# Design review: nanobody variants against a bacterial DUF4242 protein

The target was a bacterial DUF4242 domain-containing protein.

Target sequence: MPKYIIERDIPGAGKLTPTELQGIAQKSCCILHEMGPSIQWLHSYVTGDKVYCIYIADSEQAIRDHAEKGGFPANRIEQITSIIDPTTGD

Starting nanobody, numbered sequentially along the chain: QVQLVESGGGLVQPGGSLRLSCAASGFSVSNYAMTWVRQAPGKGPEWIATIYLIGFYTYADSTKGRFTISRDNAKNTLYLQMTSLKPEDTALYYCARLSLEKRGYYEPDYRGPGTQVTVSS

The predicted pose of the binder on its target:
Amino acid sequence: MPKYIIERDIPGAGKLTPTELQGIAQKSCCILHEMGPSIQWLHSYVTGDKVYCIYIADSEQAIRDHAEKGGFPANRIEQITSIIDPTTGD
Amino acid sequence: QVQLVESGGGLVQPGGSLRLSCAASGFSVSNYAMTWVRQAPGKGPEWIATIYLIGFYTYADSTKGRFTISRDNAKNTLYLQMTSLKPEDTALYYCARLSLEKRGYYEPDYRGPGTQVTVSS
Repeated sequence: MPKYIIERDIPGAGKLTPTELQGIAQKSCCILHEMGPSIQWLHSYVTGDKVYCIYIADSEQAIRDHAEKGGFPANRIEQITSIIDPTTGD
Repeated sequence: QVQLVESGGGLVQPGGSLRLSCAASGFSVSNYAMTWVRQAPGKGPEWIATIYLIGFYTYADSTKGRFTISRDNAKNTLYLQMTSLKPEDTALYYCARLSLEKRGYYEPDYRGPGTQVTVSS
């Protein structure tokens, strides 16, 4: 399945506490469970005013459907074609 | 028809408290992201707080710790509880409904006329 990065504009996201983030994650997992194996959340990076989510999904539409069900913005969705790190140069 | 009507503003002394209400009609507040914005005379609009569909909240730095956004689904009403008010909080306060656009970002689609808060000795 393709891998995607989703940019979400969430003003004030960087001030969310660990407890608040735990609650958000629990609700997202419930929605993903209802949607089935066509979409999987890997992890997210939370910055000052944005959240960048890494997903595996059958299609971009599955990511948009998840966003609609959860009321999450999905300001930009891009397919990840490759990942590199220091070991790529070995 | 979608309508938002704010109330609860007024004149209050520094250090005081107010609770603003935003009564909604034509939609359920539980089905939308909702936000509070204020505008002081001669300044641009300043975002205060947003409540999201799945029930988490974010706040601007200027008001975090002093202001609390909440909603009452049974009364179809959004609230802003304000404490430790300062003269700098003097502004017109209004609520807005956020619509998730097909491009995946939030846009305000309806707002109320606002309620005036004046913090003065």

Every structure and outcome below reflects a computational prediction of the interface, and none was measured in a laboratory.

## 1. F56W

In CDR2 of the starting binder, F56 lay against the target's hydrophobic I10, L16, I24 and F72. After F56W, the interface was predicted to be far less stable. The mutant could not be placed reliably on the target, perhaps because the larger indole ring did not fit this patch. The starting design remained the incumbent.

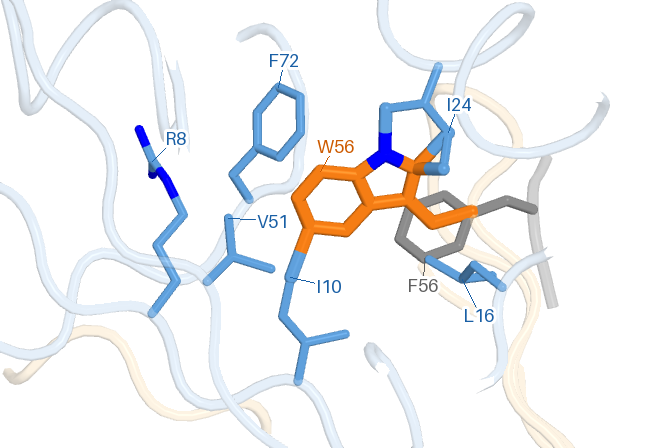
F56W, with the old side chain in gray, the new one in orange, and target residues R8, I10, L16, I24, V51 and F72 in blue. In every panel, a dashed line is a polar contact in that particular model; the description keeps to bonds found in a majority of the models.

## 2. I54N

The binder's I54, also in CDR2, touched target residues I24, K27, G70 and F72, and its backbone hydrogen-bonded to K27. In the I54N mutant, predicted recognition of the target was much poorer. No dependable pose emerged. A short polar amide was probably a poor substitute for isoleucine against I24 and F72.

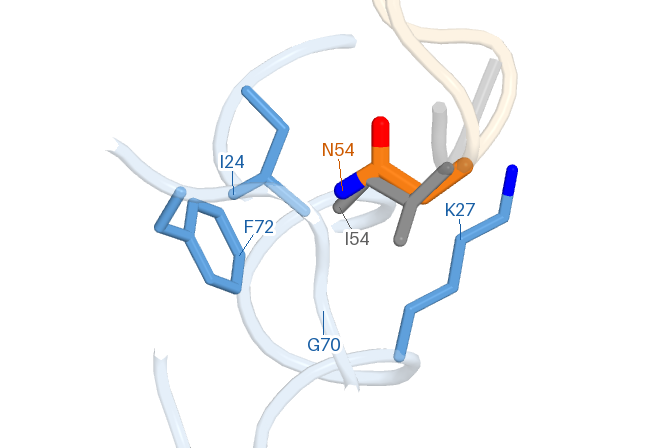
I54N beside target residues I24, K27, G70 and F72.

## 3. L53K

L53 in CDR2 rested against the target's G70 and G71. With L53K, the binder was predicted to hold the target more firmly. Lysine kept those contacts and added a hydrogen bond to the backbone of target K69, while the binder's L100 gained contact with F72. Its long aliphatic stem likely stood in for leucine while its amine reached a backbone carbonyl. This mutant became the incumbent.

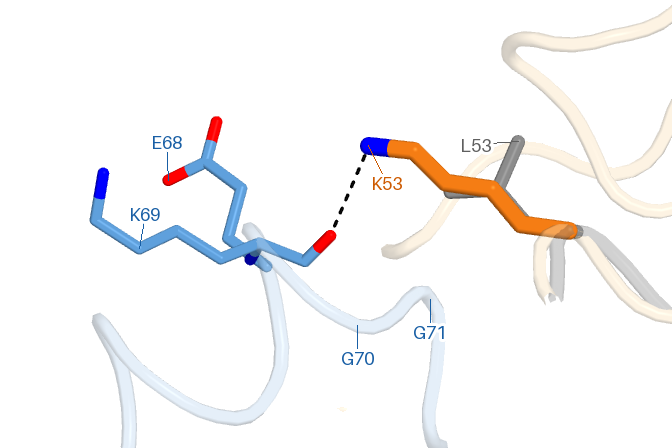
L53K with target residues E68, K69, G70 and G71.

## 4. K53Q/T58W

Both mutations fell in CDR2. K53 bonded to the target's K69 backbone and touched G70 and G71; T58 hydrogen-bonded to the target's P11 backbone and touched G12 and L16. The modelled interaction suffered badly in K53Q/T58W, and no trustworthy complex was obtained. Tryptophan removed the threonine hydroxyl and added considerable bulk, a plausible cause, although this mutant could not separate it from K53Q.

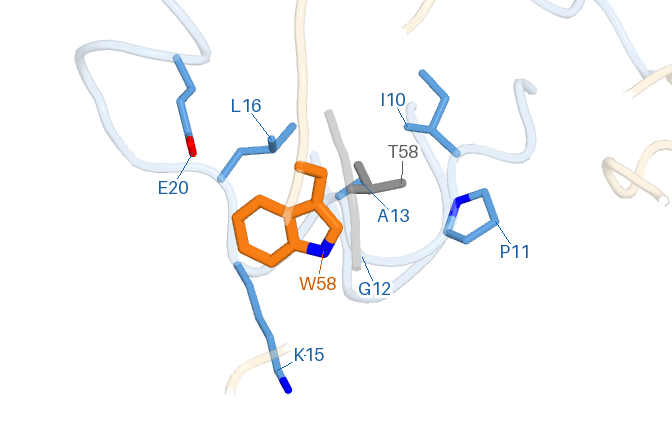
T58W among target residues I10, P11, G12, A13, K15, L16 and E20.

## 5. F56W/Y105F

In the incumbent, F56 contacted the target's I10 and I24, and Y105 in CDR3 leaned on its N75. Given F56W/Y105F, predicted binding dropped sharply, and the binder's position became uncertain. F56W had been damaging alone and probably sufficed here, so little could be learned about removing the Y105 hydroxyl.

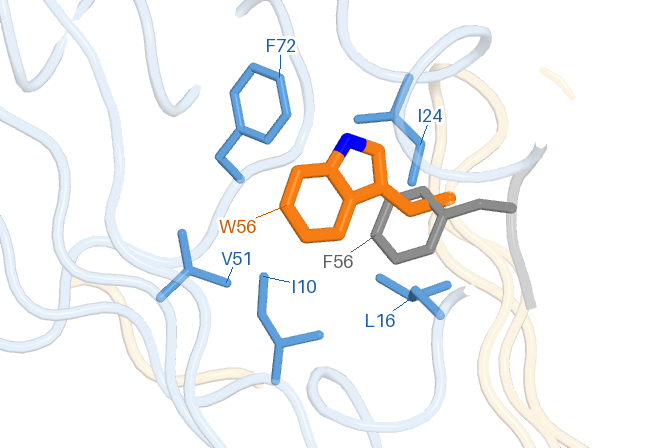
F56W with target residues I10, L16, I24, V51 and F72.

## 6. F56V/G104I

This mutant shrank F56, which touched target I10 and I24, and added a branched side chain at G104, a CDR3 residue with a main-chain hydrogen bond to target A74. The computed verdict for binding was severe impairment, with no reliable pose. Valine may have underfilled the hydrophobic patch, or isoleucine may have distorted CDR3; the two effects were not isolated.

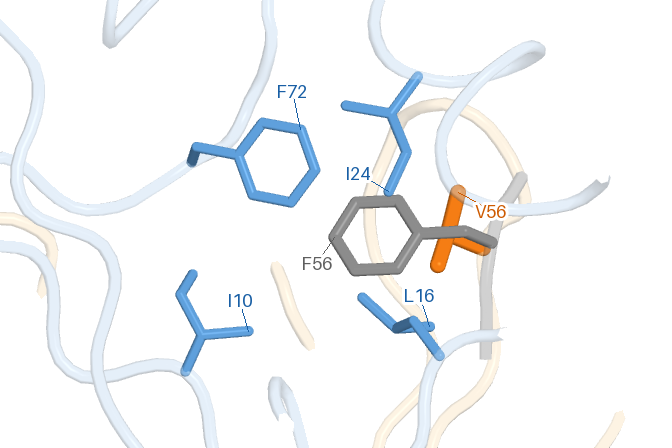
F56V facing target residues I10, L16, I24 and F72.

## 7. I54N

I54N was tried again, now alongside K53. The binder's I54 still met target I24, K27, G70 and F72 and kept its backbone bond to K27. The resulting interface was predicted to be far less stable, and its geometry was unresolved. The neighboring lysine apparently could not offset the loss of hydrophobic packing.

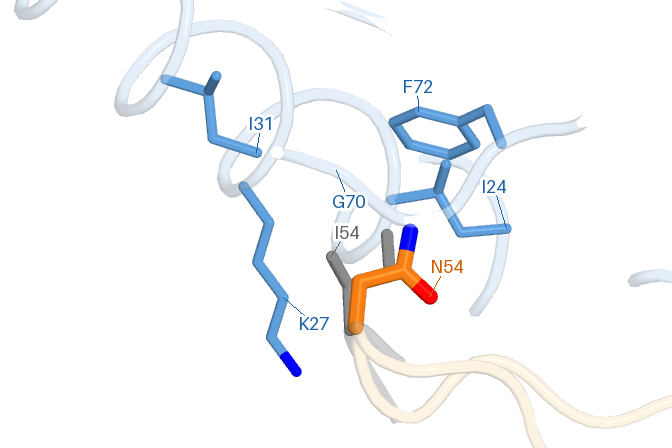
I54N with target residues I24, K27, I31, G70 and F72.

## 8. Y105P

The CDR3 residue Y105 lay against the target's N75. In the Y105P mutant, predicted recognition was better. Proline touched target P11 instead, and contacts shifted widely. The binder's G104 lost its bond to A74, and Y106 let go of G71 and P73, while Y52, K53 and L100 gained contacts with target P73, K69 and G71, respectively. Proline restricts the backbone and may have favored a different, better-seated CDR3 conformation. The incumbent now carried L53K/Y105P.

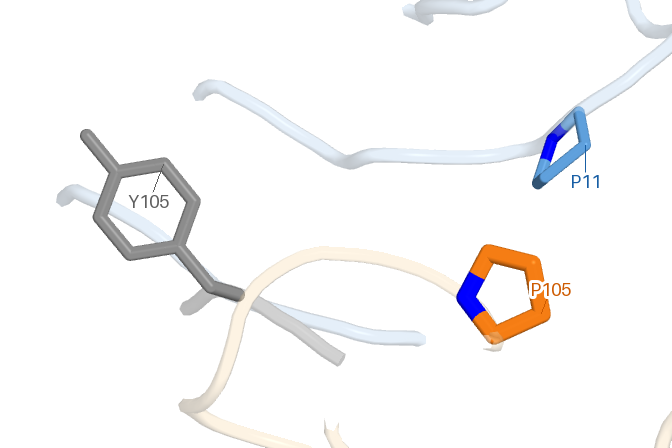
Y105P and target residue P11.

## 9. K53E/S99I

The binder's K53 now hydrogen-bonded to the backbone of target E68 and K69 and lay along K69, G70 and G71. S99 in CDR3 had no consistent contact. With K53E/S99I, the binder was expected to hold the target far less firmly, and it had no well-defined placement. Glutamate cannot ordinarily donate hydrogen bonds to carbonyls and might have been repelled by E68, though S99I could also have disturbed CDR3.

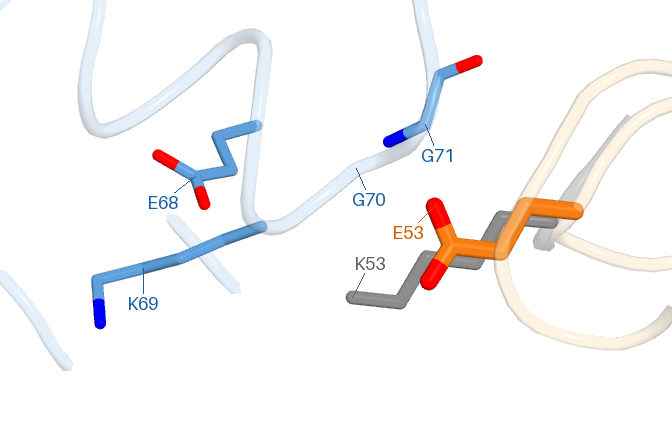
K53E beside target residues E68, K69, G70 and G71.

## 10. Y57H/K102P

Y57 in CDR2 only grazed the target's L16, while the backbone of K102 in CDR3 hydrogen-bonded to its N75. The predicted interaction suffered in Y57H/K102P. Histidine remained marginal, and proline traded the N75 bond for contact with target R64 and A74. The binder's L100 lost its E68 contact and its main-chain bond to A74, and Y106 replaced Y52 against target P73. Proline, lacking an amide hydrogen, seemed the likelier cause, but it was not tested alone.

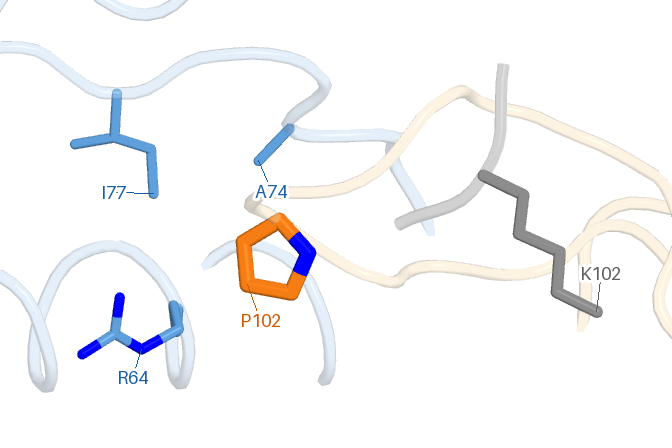
K102P with target residues R64, A74 and I77.

## 11. F56L

The incumbent's F56 touched target I10, L16, I24 and F72. Given F56L, computed binding fell steeply. Leucine still reached L16, I24 and F72 but missed I10. The binder's T58 also lost contact with G12, and Y52 moved from target P73 to F72. Since both leucine and tryptophan fared badly, the patch seemed to require the size and flat shape of a phenyl ring as well as hydrophobicity.

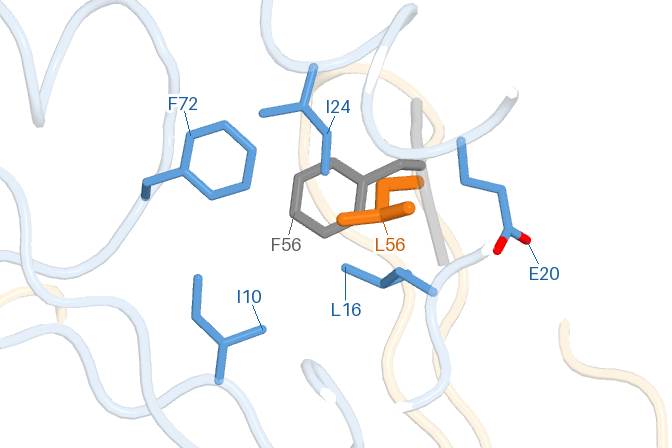
F56L among target residues I10, L16, E20, I24 and F72.

## 12. I54Q

The binder's I54 sat against target I24, K27, G70 and F72. When I54Q was introduced, the predicted verdict for binding was impairment. Glutamine hydrogen-bonded to the G70 backbone and, through its own backbone, to K27, but it no longer touched I24. The binder's Y52 and K53 also lost packing against P73 and K69, respectively. The polar bonds apparently did not repay the lost nonpolar contact.

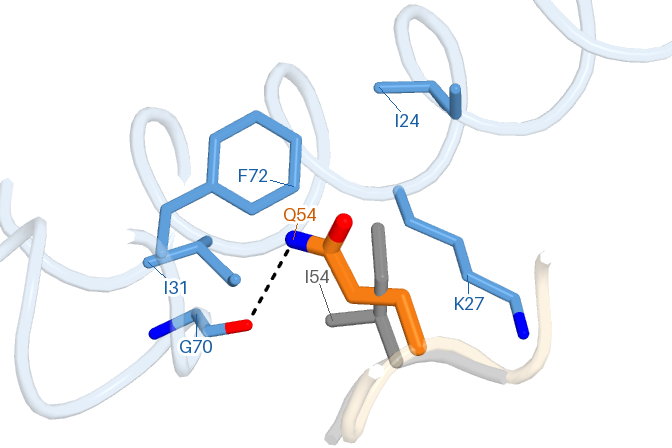
I54Q with target residues I24, K27, I31, G70 and F72.

## 13. T58W

T58, which bonded to the target's P11 backbone and touched G12 and L16, was now mutated alone. After T58W, the modelled interface was much less stable and gave no credible pose. There was probably too little room for tryptophan beside this target loop, and the hydroxyl was gone too. This mutation could therefore have accounted for the K53Q/T58W result, leaving the effect of K53Q unknown.

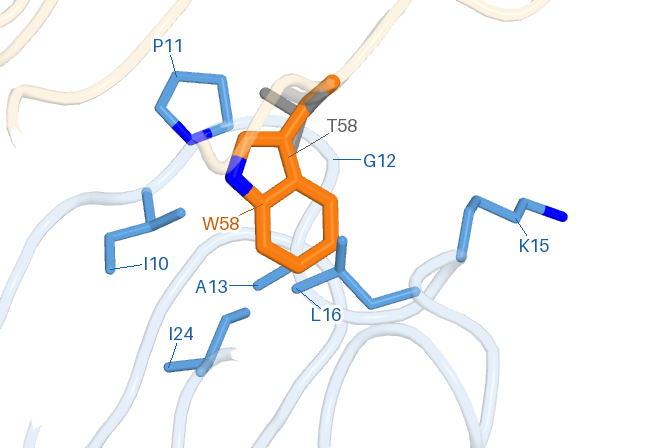
T58W beside target residues I10, P11, G12, A13, K15, L16 and I24.

## 14. K102N

The binder's K102 engaged target N75 through a backbone hydrogen bond. In the K102N mutant, predicted recognition was poorer. That bond survived, but the binder's L100 lost contact with F72, and R103 lost its salt bridge to target E7 while also moving away from the like-charged K50. The cost seemed indirect, arising from how residue 102 positioned its CDR3 neighbors.

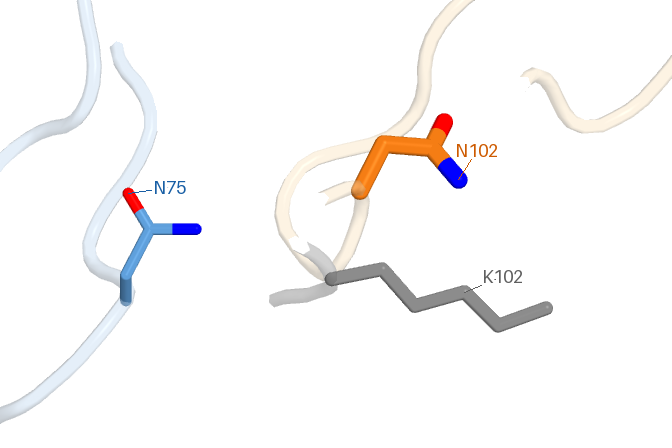
K102N and target residue N75.

## 15. Y52F/F56W

In CDR2, Y52 touched the target's I10 and P73, and F56 met I10, L16, I24 and F72. With Y52F/F56W, the binder was predicted to hold the target much less firmly, and no convincing arrangement was found. Every mutant containing F56W had behaved this way, so the role of the Y52 hydroxyl stayed open.

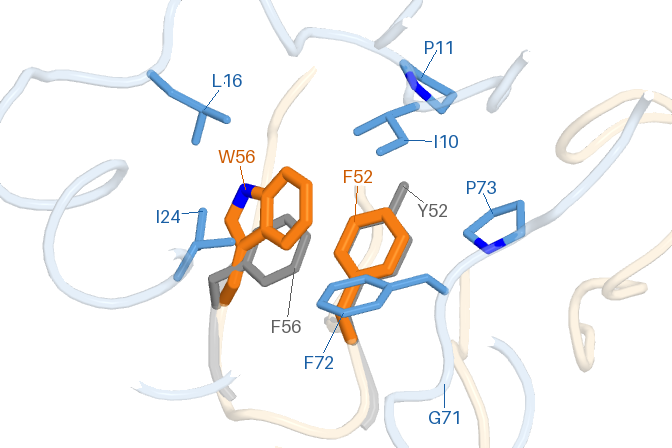
Y52F/F56W with target residues I10, P11, L16, I24, G71, F72 and P73.

## 16. I54G

This mutation removed the binder side chain that lay against target I24, K27, G70 and F72. The computed interaction suffered greatly with I54G, leaving no pose firm enough to interpret. Together with the asparagine and glutamine mutants, this suggested that position 54 needed nonpolar bulk. Glycine may also have loosened CDR2.

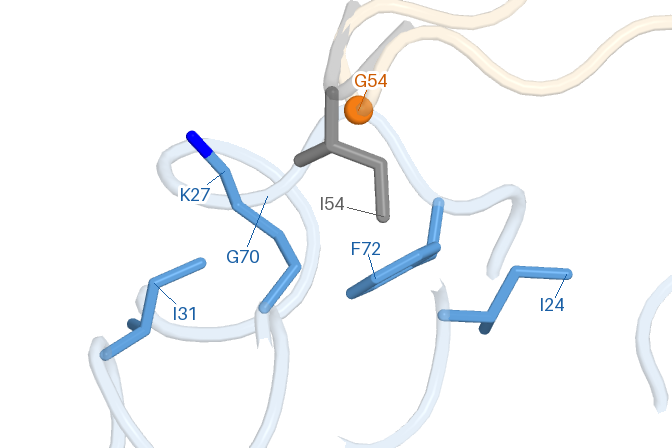
I54G facing target residues I24, K27, I31, G70 and F72.

## 17. A33T/Y106L

A33 in CDR1 only brushed the target's G71, and Y106 in CDR3 no longer had a steady contact. Given A33T/Y106L, predicted binding rose. Threonine hydrogen-bonded to the G71 backbone, while L106 made no consistent contact. The binder's L100 gained contact with target P73 as Y52 lost it, and E101 lost a backbone bond to N75. The threonine bond offered the simplest explanation, but an indirect contribution from Y106L could not be excluded. Both mutations entered the incumbent.

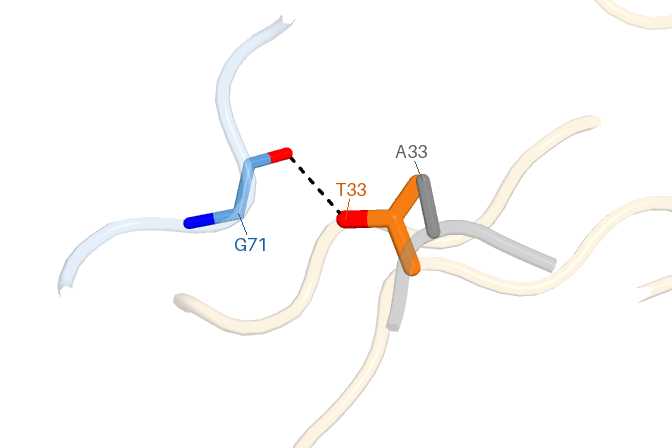
A33T and target residue G71.

## 18. G104K

G104 in CDR3 made only glancing contact with the target's D9 and N75. With G104K introduced, the predicted verdict for binding was a large impairment. Lysine formed a salt bridge with D9, and the binder's R103 reached P73, but I54 lost target I24 and L100 lost F72 and P73. Accommodating a side chain here probably shifted the loop, costing more packing than the salt bridge was worth.

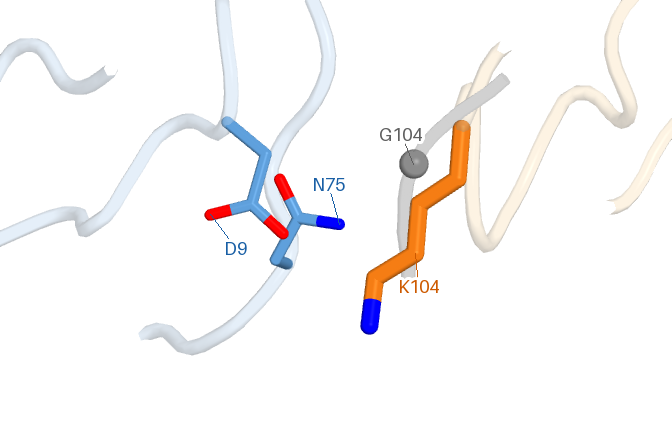
G104K with target residues D9 and N75.

## The final design

The best design carried A33T/L53K/Y105P/Y106L. Its predicted binding was far better than that of the start, and its interface was modelled with confidence.

Final sequence: QVQLVESGGGLVQPGGSLRLSCAASGFSVSNYTMTWVRQAPGKGPEWIATIYKIGFYTYADSTKGRFTISRDNAKNTLYLQMTSLKPEDTALYYCARLSLEKRGPLEPDYRGPGTQVTVSS

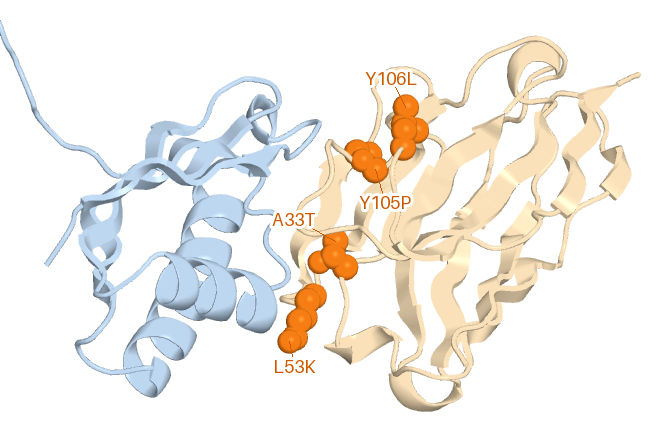
The whole final complex, with the target in pale blue, the binder in pale orange, and the side chains of A33T/L53K/Y105P/Y106L as orange spheres.

## What this target wants from a binder

The predictions favored a closely fitted CDR2 over the target's hydrophobic L16, I24 and F72. That meant isoleucine at binder position 54, phenylalanine at 56, and a small hydrogen-bonding threonine at 58 beside the target's P11. They also favored hydrogen-bond donors facing the target backbone from E68 to G71: lysine at 53 and, with the caveat that it arrived with Y106L, threonine at 33.

In CDR3, the preferred arrangement had lysine at 102, glycine at 104 and proline at 105. In the final model, the binder's L100 lay across target E68, G71, F72 and P73 and bonded to the A74 backbone. E101 formed a salt bridge with target R64, and R103 with E7 and D9. Positions 100, 101 and 103 were never mutated, so their importance rested on modelled contacts alone. The same held for framework W47 against target P11, and for the like-charge approaches of binder K64 to K15 and R103 to K50.

The predictions disfavored polar residues or glycine at 54, larger or smaller replacements at 56, tryptophan at 58, asparagine at 102 and lysine at 104. Glutamate at 53 and proline at 102 were suspect, but appeared only in double mutants. New polar contacts accompanied better predicted binding when the hydrophobic packing of I54 and L100 survived, and did not compensate when it was lost.